Q: The target is the transcriptional repressor SdpR from Blastopirellula: MSSAQDPAEIPGADACANYLKALADPHRLQIIRALQQGAMSVSDIALLLELEIANASHHLRVLYHAQIVKTHKDGKFVYYEVNPAFLKSKAASSFDFGCCQFDLRNLE

The starting binder is a nanobody, numbered sequentially along its chain: EVQLVESGGGLVQAGGSLRLSCVASGITLDRKLNAWYRQPPGNERDWVATIFAGRTHYADSVKGRFTVSRDNAKNTLYLQMNSLEPEDTATYYCWDWKHNIWGQGTLVTVSS

Modelled complex:
């Protein structure tokens, strides 16, 4: 039984498929690319990607439930950030799920 | 066409200061996500600072020493670098999120 708490290990097929499903959306790819620049609230993401708040919130929830992003509070606002477990370093521009790596630096 | 042109690099003694500029054409920088990156000799490009909607974020290595800002009237992004260290030696690039474009870079050399 693989540990779901250590995504740097090689996950089973179900876990890997869940990561890929969560990323299989253009908006969610852009959200991840944006969060590499720093933590952002739902309002920040909505503004940046020109989305309605409800739409941005939905996408962030999908990423959160897949454990690709984490949250923290700063004052009244909830901020999202990339789960550090998927980064090889703080400055890394790629994600390592163990089963695969994504590089979003050249995403147009 | 969208272009970013960096300037202000040069040779500076450790402890000194420089201000880098990045002039944008073909886009407006107002309320956009822009960042500074740097590429030390022989290394990959590293993130330095980001500005978006009045919020700024900094790499731990530059926090407290560097300040990113934007002058929307001049369509220019700035990086004020204080208390420079030899480890800050790099080619500095500005970057625009929406178009995923980079300038040609400006070299900063910090000597001890």

A: All structures and binding outcomes here come from computer prediction, not measurement.

Q: The first mutant combines D30E in CDR1 with T50S in CDR2. D30 has no stable contact, while T50 hydrogen-bonds to target Q37. What does the pair do to the strength of the complex?

A: It is predicted to strengthen it, and becomes the baseline. S50 keeps that bond and adds one to Q37's backbone, and the binder's framework W47 now bonds to Q37 too. E30 makes no lasting contact. Losing threonine's methyl may make room, though neither replacement is tested alone.

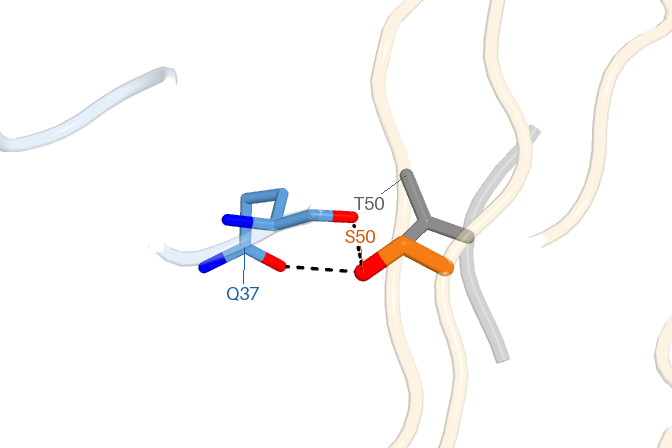
T50S beside target Q37, with the old side chain gray, the new one orange and target residues blue. Each close-up shows one of several predicted models, with close polar atoms joined by dashes; the discussion ignores those that don't recur across predictions.

Q: CDR3's W97 rests against target R33, A34 and L48, with a backbone hydrogen bond to R33. How would W97F change engagement?

A: It strengthens predicted engagement and joins the baseline. F97 keeps those contacts and reaches target L49, while binder L33 meets target A34. The smaller ring probably fits this largely hydrophobic patch better.

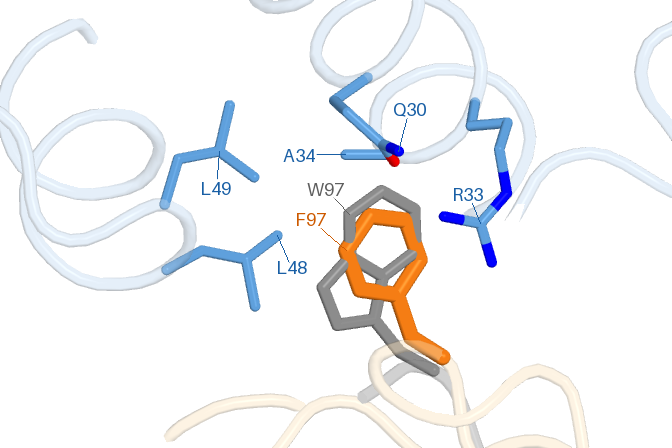
W97F with target Q30, R33, A34, L48 and L49.

Q: A35 in CDR1 only grazes target Q37. Does A35L make a better binder?

A: No, a far worse one in the prediction. Leucine presses against Q37, and binder W47 and S50 lose their hydrogen bonds to it. The extra bulk seems to crowd the glutamine.

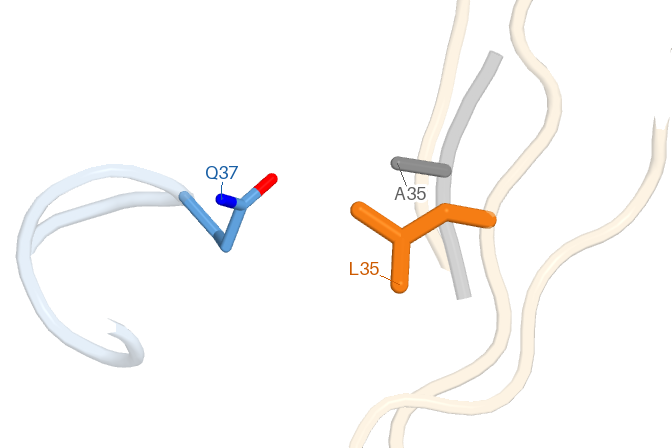
A35L beside target Q37.

Q: R31 in CDR1 brushes target L47. Does the R31K mutant outperform the baseline?

A: No, they are predicted to perform alike, so R31 stays. Lysine keeps the charge and finds no stable partner, suggesting the original contact matters little.

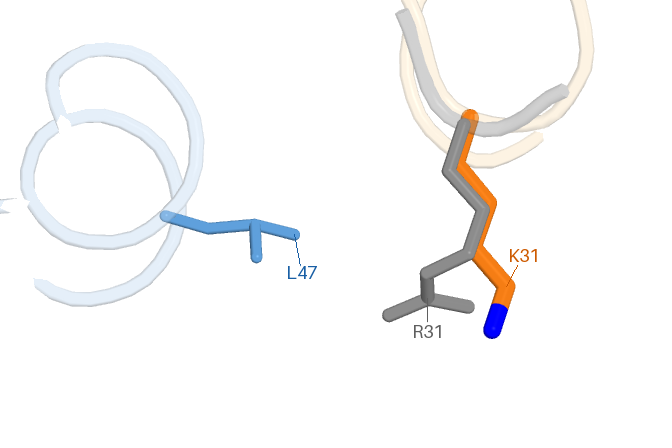
R31K near target L47.

Q: CDR2's R55 forms a salt bridge with target D44. If I introduce R55Y, does binding go down?

A: Yes, predicted binding drops. Tyrosine lies against D44 but cannot pair with its charge, which likely explains the loss.

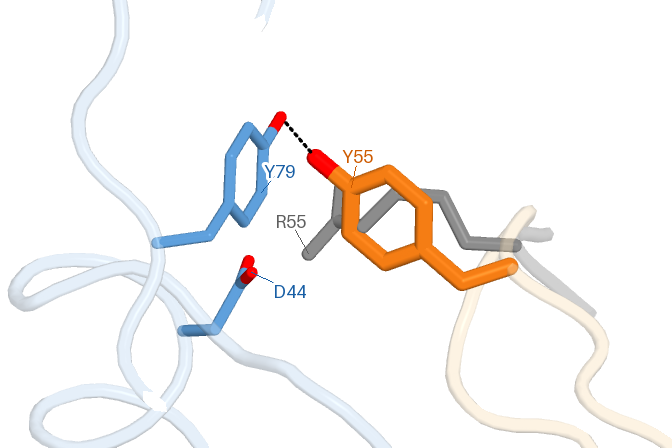
R55Y with target D44 and Y79.

Q: F52 in CDR2 covers target M40, D44, L47 and L48. What does F52L do to the complex, together with R55K at the salt bridge?

A: The modelled complex weakens greatly. K55 still pairs with D44, but L52 misses M40, and binder S50 sits less closely against target Q37. Losing the ring is a plausible cause, although lysine may contribute.

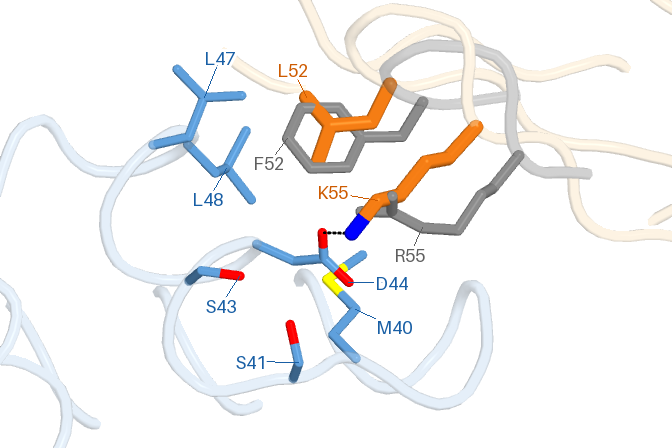
F52L and R55K with target M40, S41, S43, D44, L47 and L48.

Q: F52 and F97 both touch target L48, and CDR3's N100 hydrogen-bonds to the backbone of target R105 and L107. How would F52Y, F97H and N100H together change engagement?

A: They sharply weaken predicted engagement, leaving no reliable placement for the binder. More polar rings may suit the hydrophobic surface poorly, but no single replacement can be blamed.

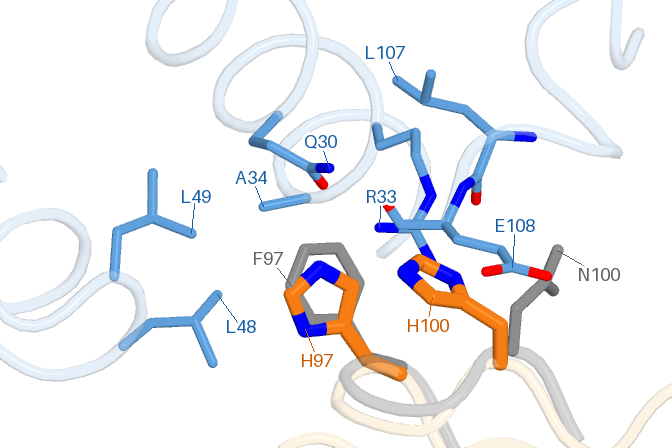
F97H and N100H, overlaid on the baseline's pose, with target Q30, R33, A34, L48, L49, L107 and E108.

Q: Does F52V alone, at the ring spanning target M40, D44, L47 and L48, make a better binder?

A: No, a much worse one by prediction. Of those partners valine keeps only M40, and binder S50 again loosens against target Q37. Valine is hydrophobic but apparently too short to span the patch.

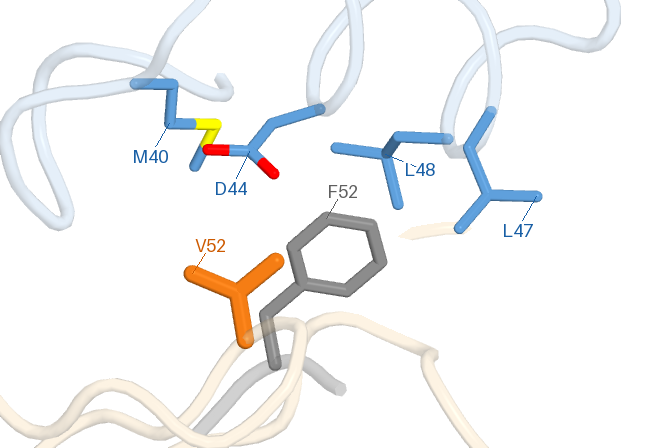
F52V with target M40, D44, L47 and L48.

Q: CDR1's L33 nestles against target A34, Q37, M40 and L48, sharing L48 with both phenylalanines. Does a mutant with L33Q, F52K and F97Y outperform the baseline?

A: No, it is expected to underperform badly, and its position on the target is uncertain. Each replacement puts a polar or charged group into the hydrophobic cluster, which is probably costly.

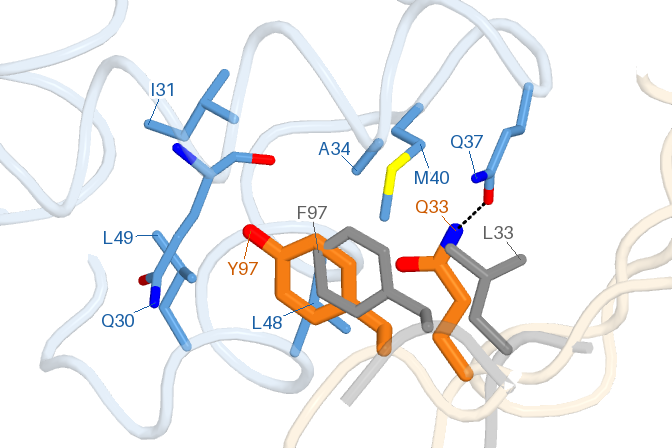
F97Y and L33Q with target Q30, I31, A34, Q37, M40, L48 and L49.

Q: CDR3's W95 leans on target Q37. If I combine W95F with F52T and F97W, at the two rings touching target L48, does binding go down?

A: Yes, computed binding drops steeply. T52 only skims target M40, F95 leaves Q37 and just brushes target R33, and binder N100 loses its bond to target L107. W97 makes broad contact, but apparently cannot compensate for the smaller side chains elsewhere.

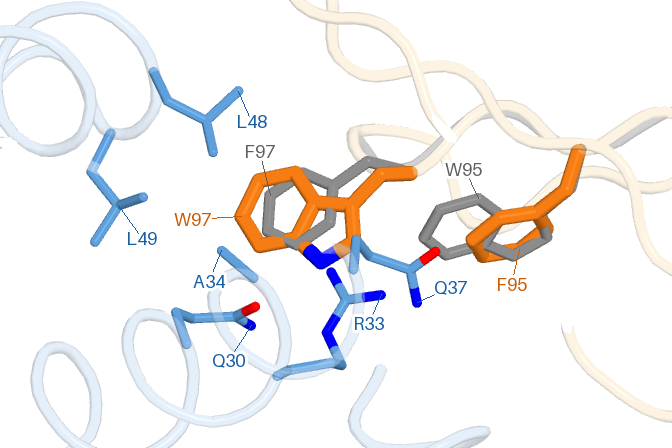
F97W and W95F with target Q30, R33, A34, Q37, L48 and L49.

Q: What does L33A alone do to the complex, given that leucine's contacts with target A34, Q37, M40 and L48?

A: It weakens the predicted complex greatly, and no dependable binding arrangement emerges. Alanine presumably leaves a hollow at the center of the interface.

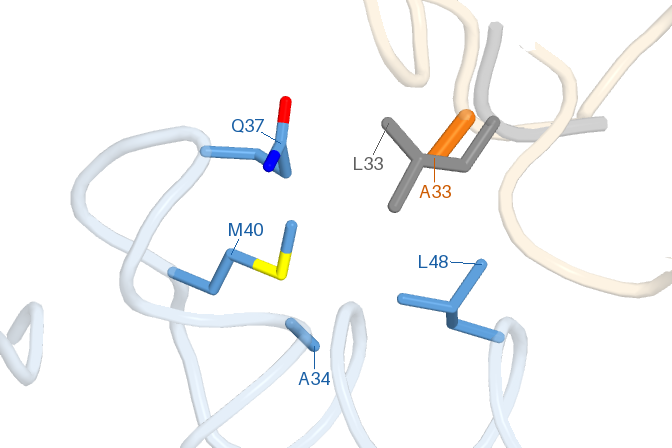
L33A with target A34, Q37, M40 and L48.

Q: L33 and S50 both contact target Q37, and F97 touches target R33, A34, L48 and L49. How would L33I, S50D and F97I change engagement?

A: Modelled engagement is far weaker, with no trustworthy pose. Isoleucine's different shape or a charge beside Q37 could be responsible, but the effects cannot be separated.

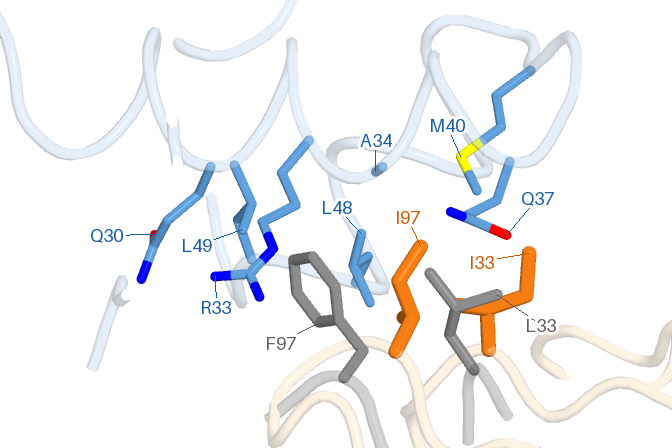
F97I and L33I with target Q30, R33, A34, Q37, M40, L48 and L49.

Q: L29 and N34 in CDR1 and A53 in CDR2 have no lasting target contacts. Do L29V, N34L and A53R make a better binder?

A: Yes, in the prediction they do, and all three enter the baseline. R53 lies against target L47, while V29 and L34 have no stable partners and binder L33 loses target A34. Arginine's long hydrocarbon stem may extend the interface, though the CDR1 replacements could help indirectly.

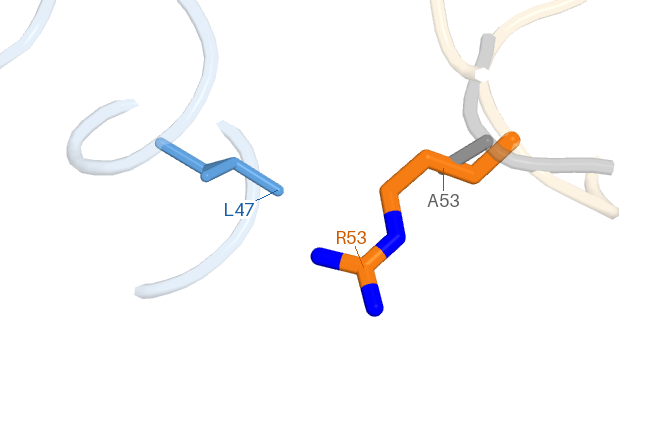
A53R beside target L47.

Q: CDR2's H57 touches target G38 and A39 and hydrogen-bonds to A39's backbone, while N100 bonds to target R105's backbone. Does H57L with N100Q outperform the baseline?

A: No, it is predicted to underperform by a wide margin. L57 only grazes the target, Q100 switches to target R33, and binder F97 loses its backbone bond there. Binder R53 gains a salt bridge to target D44, but the lost backbone bonds seem to matter more.

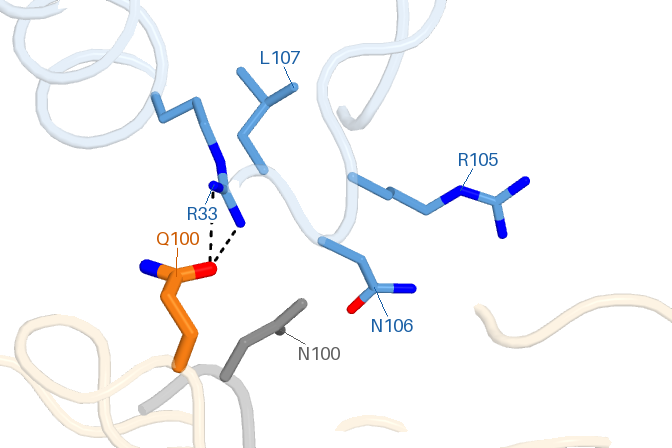
N100Q with target R33, R105, N106 and L107.

Q: E30 and L34 have no stable contacts, and S50 bonds to target Q37. If I introduce E30G, L34N and S50T, does binding go down?

A: Yes, it is expected to drop. G30 and N34 find no partners either. T50 still bonds to Q37, but binder W47 lets go of it, and H57 loses its bond to target A39. This mirrors the first mutant and points toward serine at 50, without isolating it.

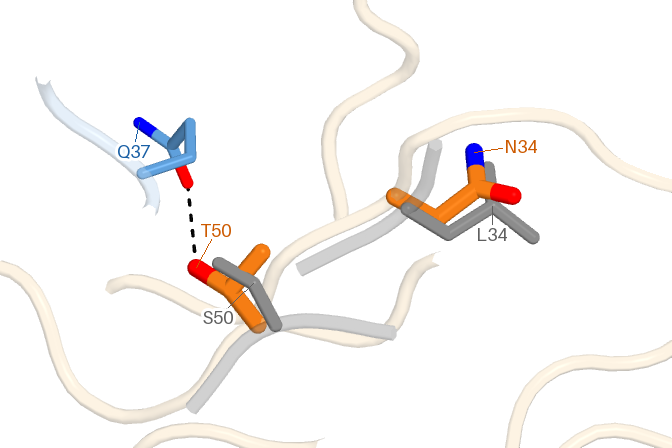
S50T and L34N with target Q37.

Q: A35 skims target Q37, F52 now rests on target D44 and L48, and H57 holds target G38 and A39. What do A35S, F52K and H57L do to the complex?

A: They are predicted to weaken it severely, leaving its arrangement unresolved. Losing both the phenylalanine ring and histidine's hydrogen bond could explain this, while serine's share is unknown.

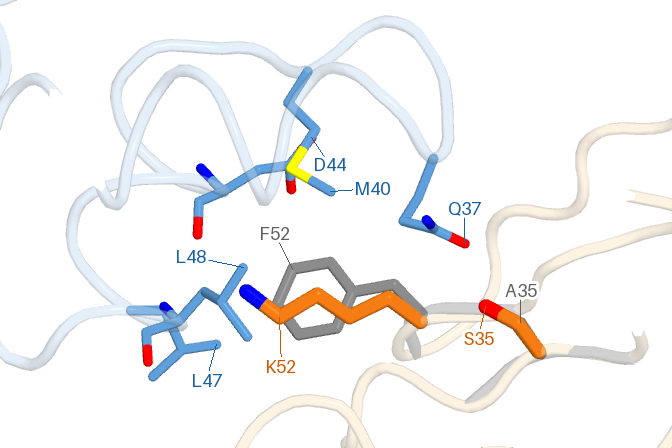
F52K and A35S, overlaid on the baseline's pose, with target Q37, M40, D44, L47 and L48.

Q: How would F97V change engagement, where the ring meets target R33, A34, L48 and L49?

A: It weakens predicted engagement. Valine keeps the backbone bond to R33 and touches target Q37, but loses A34, L48 and L49. Binder W47 and S50 also lose their bonds to Q37. Valine seems too small here, just as tryptophan seemed too large.

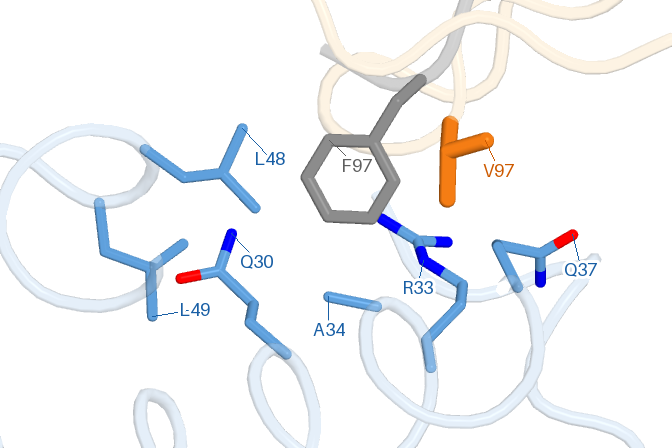
F97V with target Q30, R33, A34, Q37, L48 and L49.

Q: Which design is best overall?

A: The one carrying L29V, D30E, N34L, T50S, A53R and W97F. It is predicted to bind far better than the start, with moderate confidence in the modelled interface.

Its sequence is: EVQLVESGGGLVQAGGSLRLSCVASGITVERKLLAWYRQPPGNERDWVASIFRGRTHYADSVKGRFTVSRDNAKNTLYLQMNSLEPEDTATYYCWDFKHNIWGQGTLVTVSS

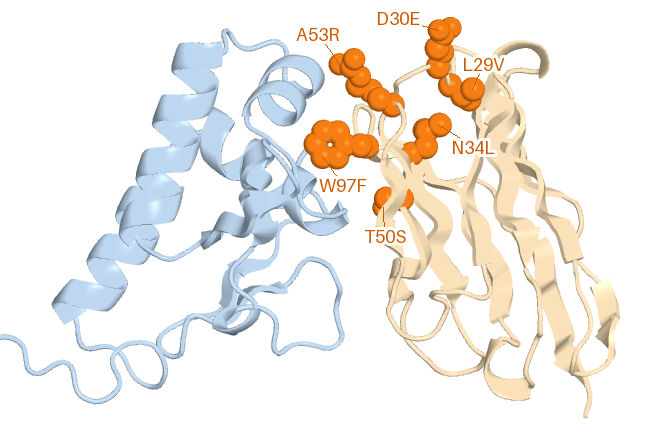
The final complex, with the target pale blue, the binder pale orange and side chains that differ from the start as orange spheres.

Q: What does this target want from a binder?

A: The predictions favor a hydrophobic cluster around target L48, with leucine at binder position 33 and phenylalanine at 52 and 97. They also favor enclosing target Q37 with hydrogen bonds from binder Y37, W47 and S50, with W95 alongside and a small alanine at 35.

Around the edge, the favored design uses H57 and N100 to bond to the target's backbone, R53 to cover target L47, and K98 to pair with target E50. Arginine is preferred to tyrosine at binder position 55, although in the final model it rests against target Y79 instead of bridging to D44.

The predictions argue against shrinking binder residues 33, 52 or 97, or adding bulk at 35. From combined replacements only, they also discourage putting polar groups into the hydrophobic cluster or giving up the backbone bonds at the edge.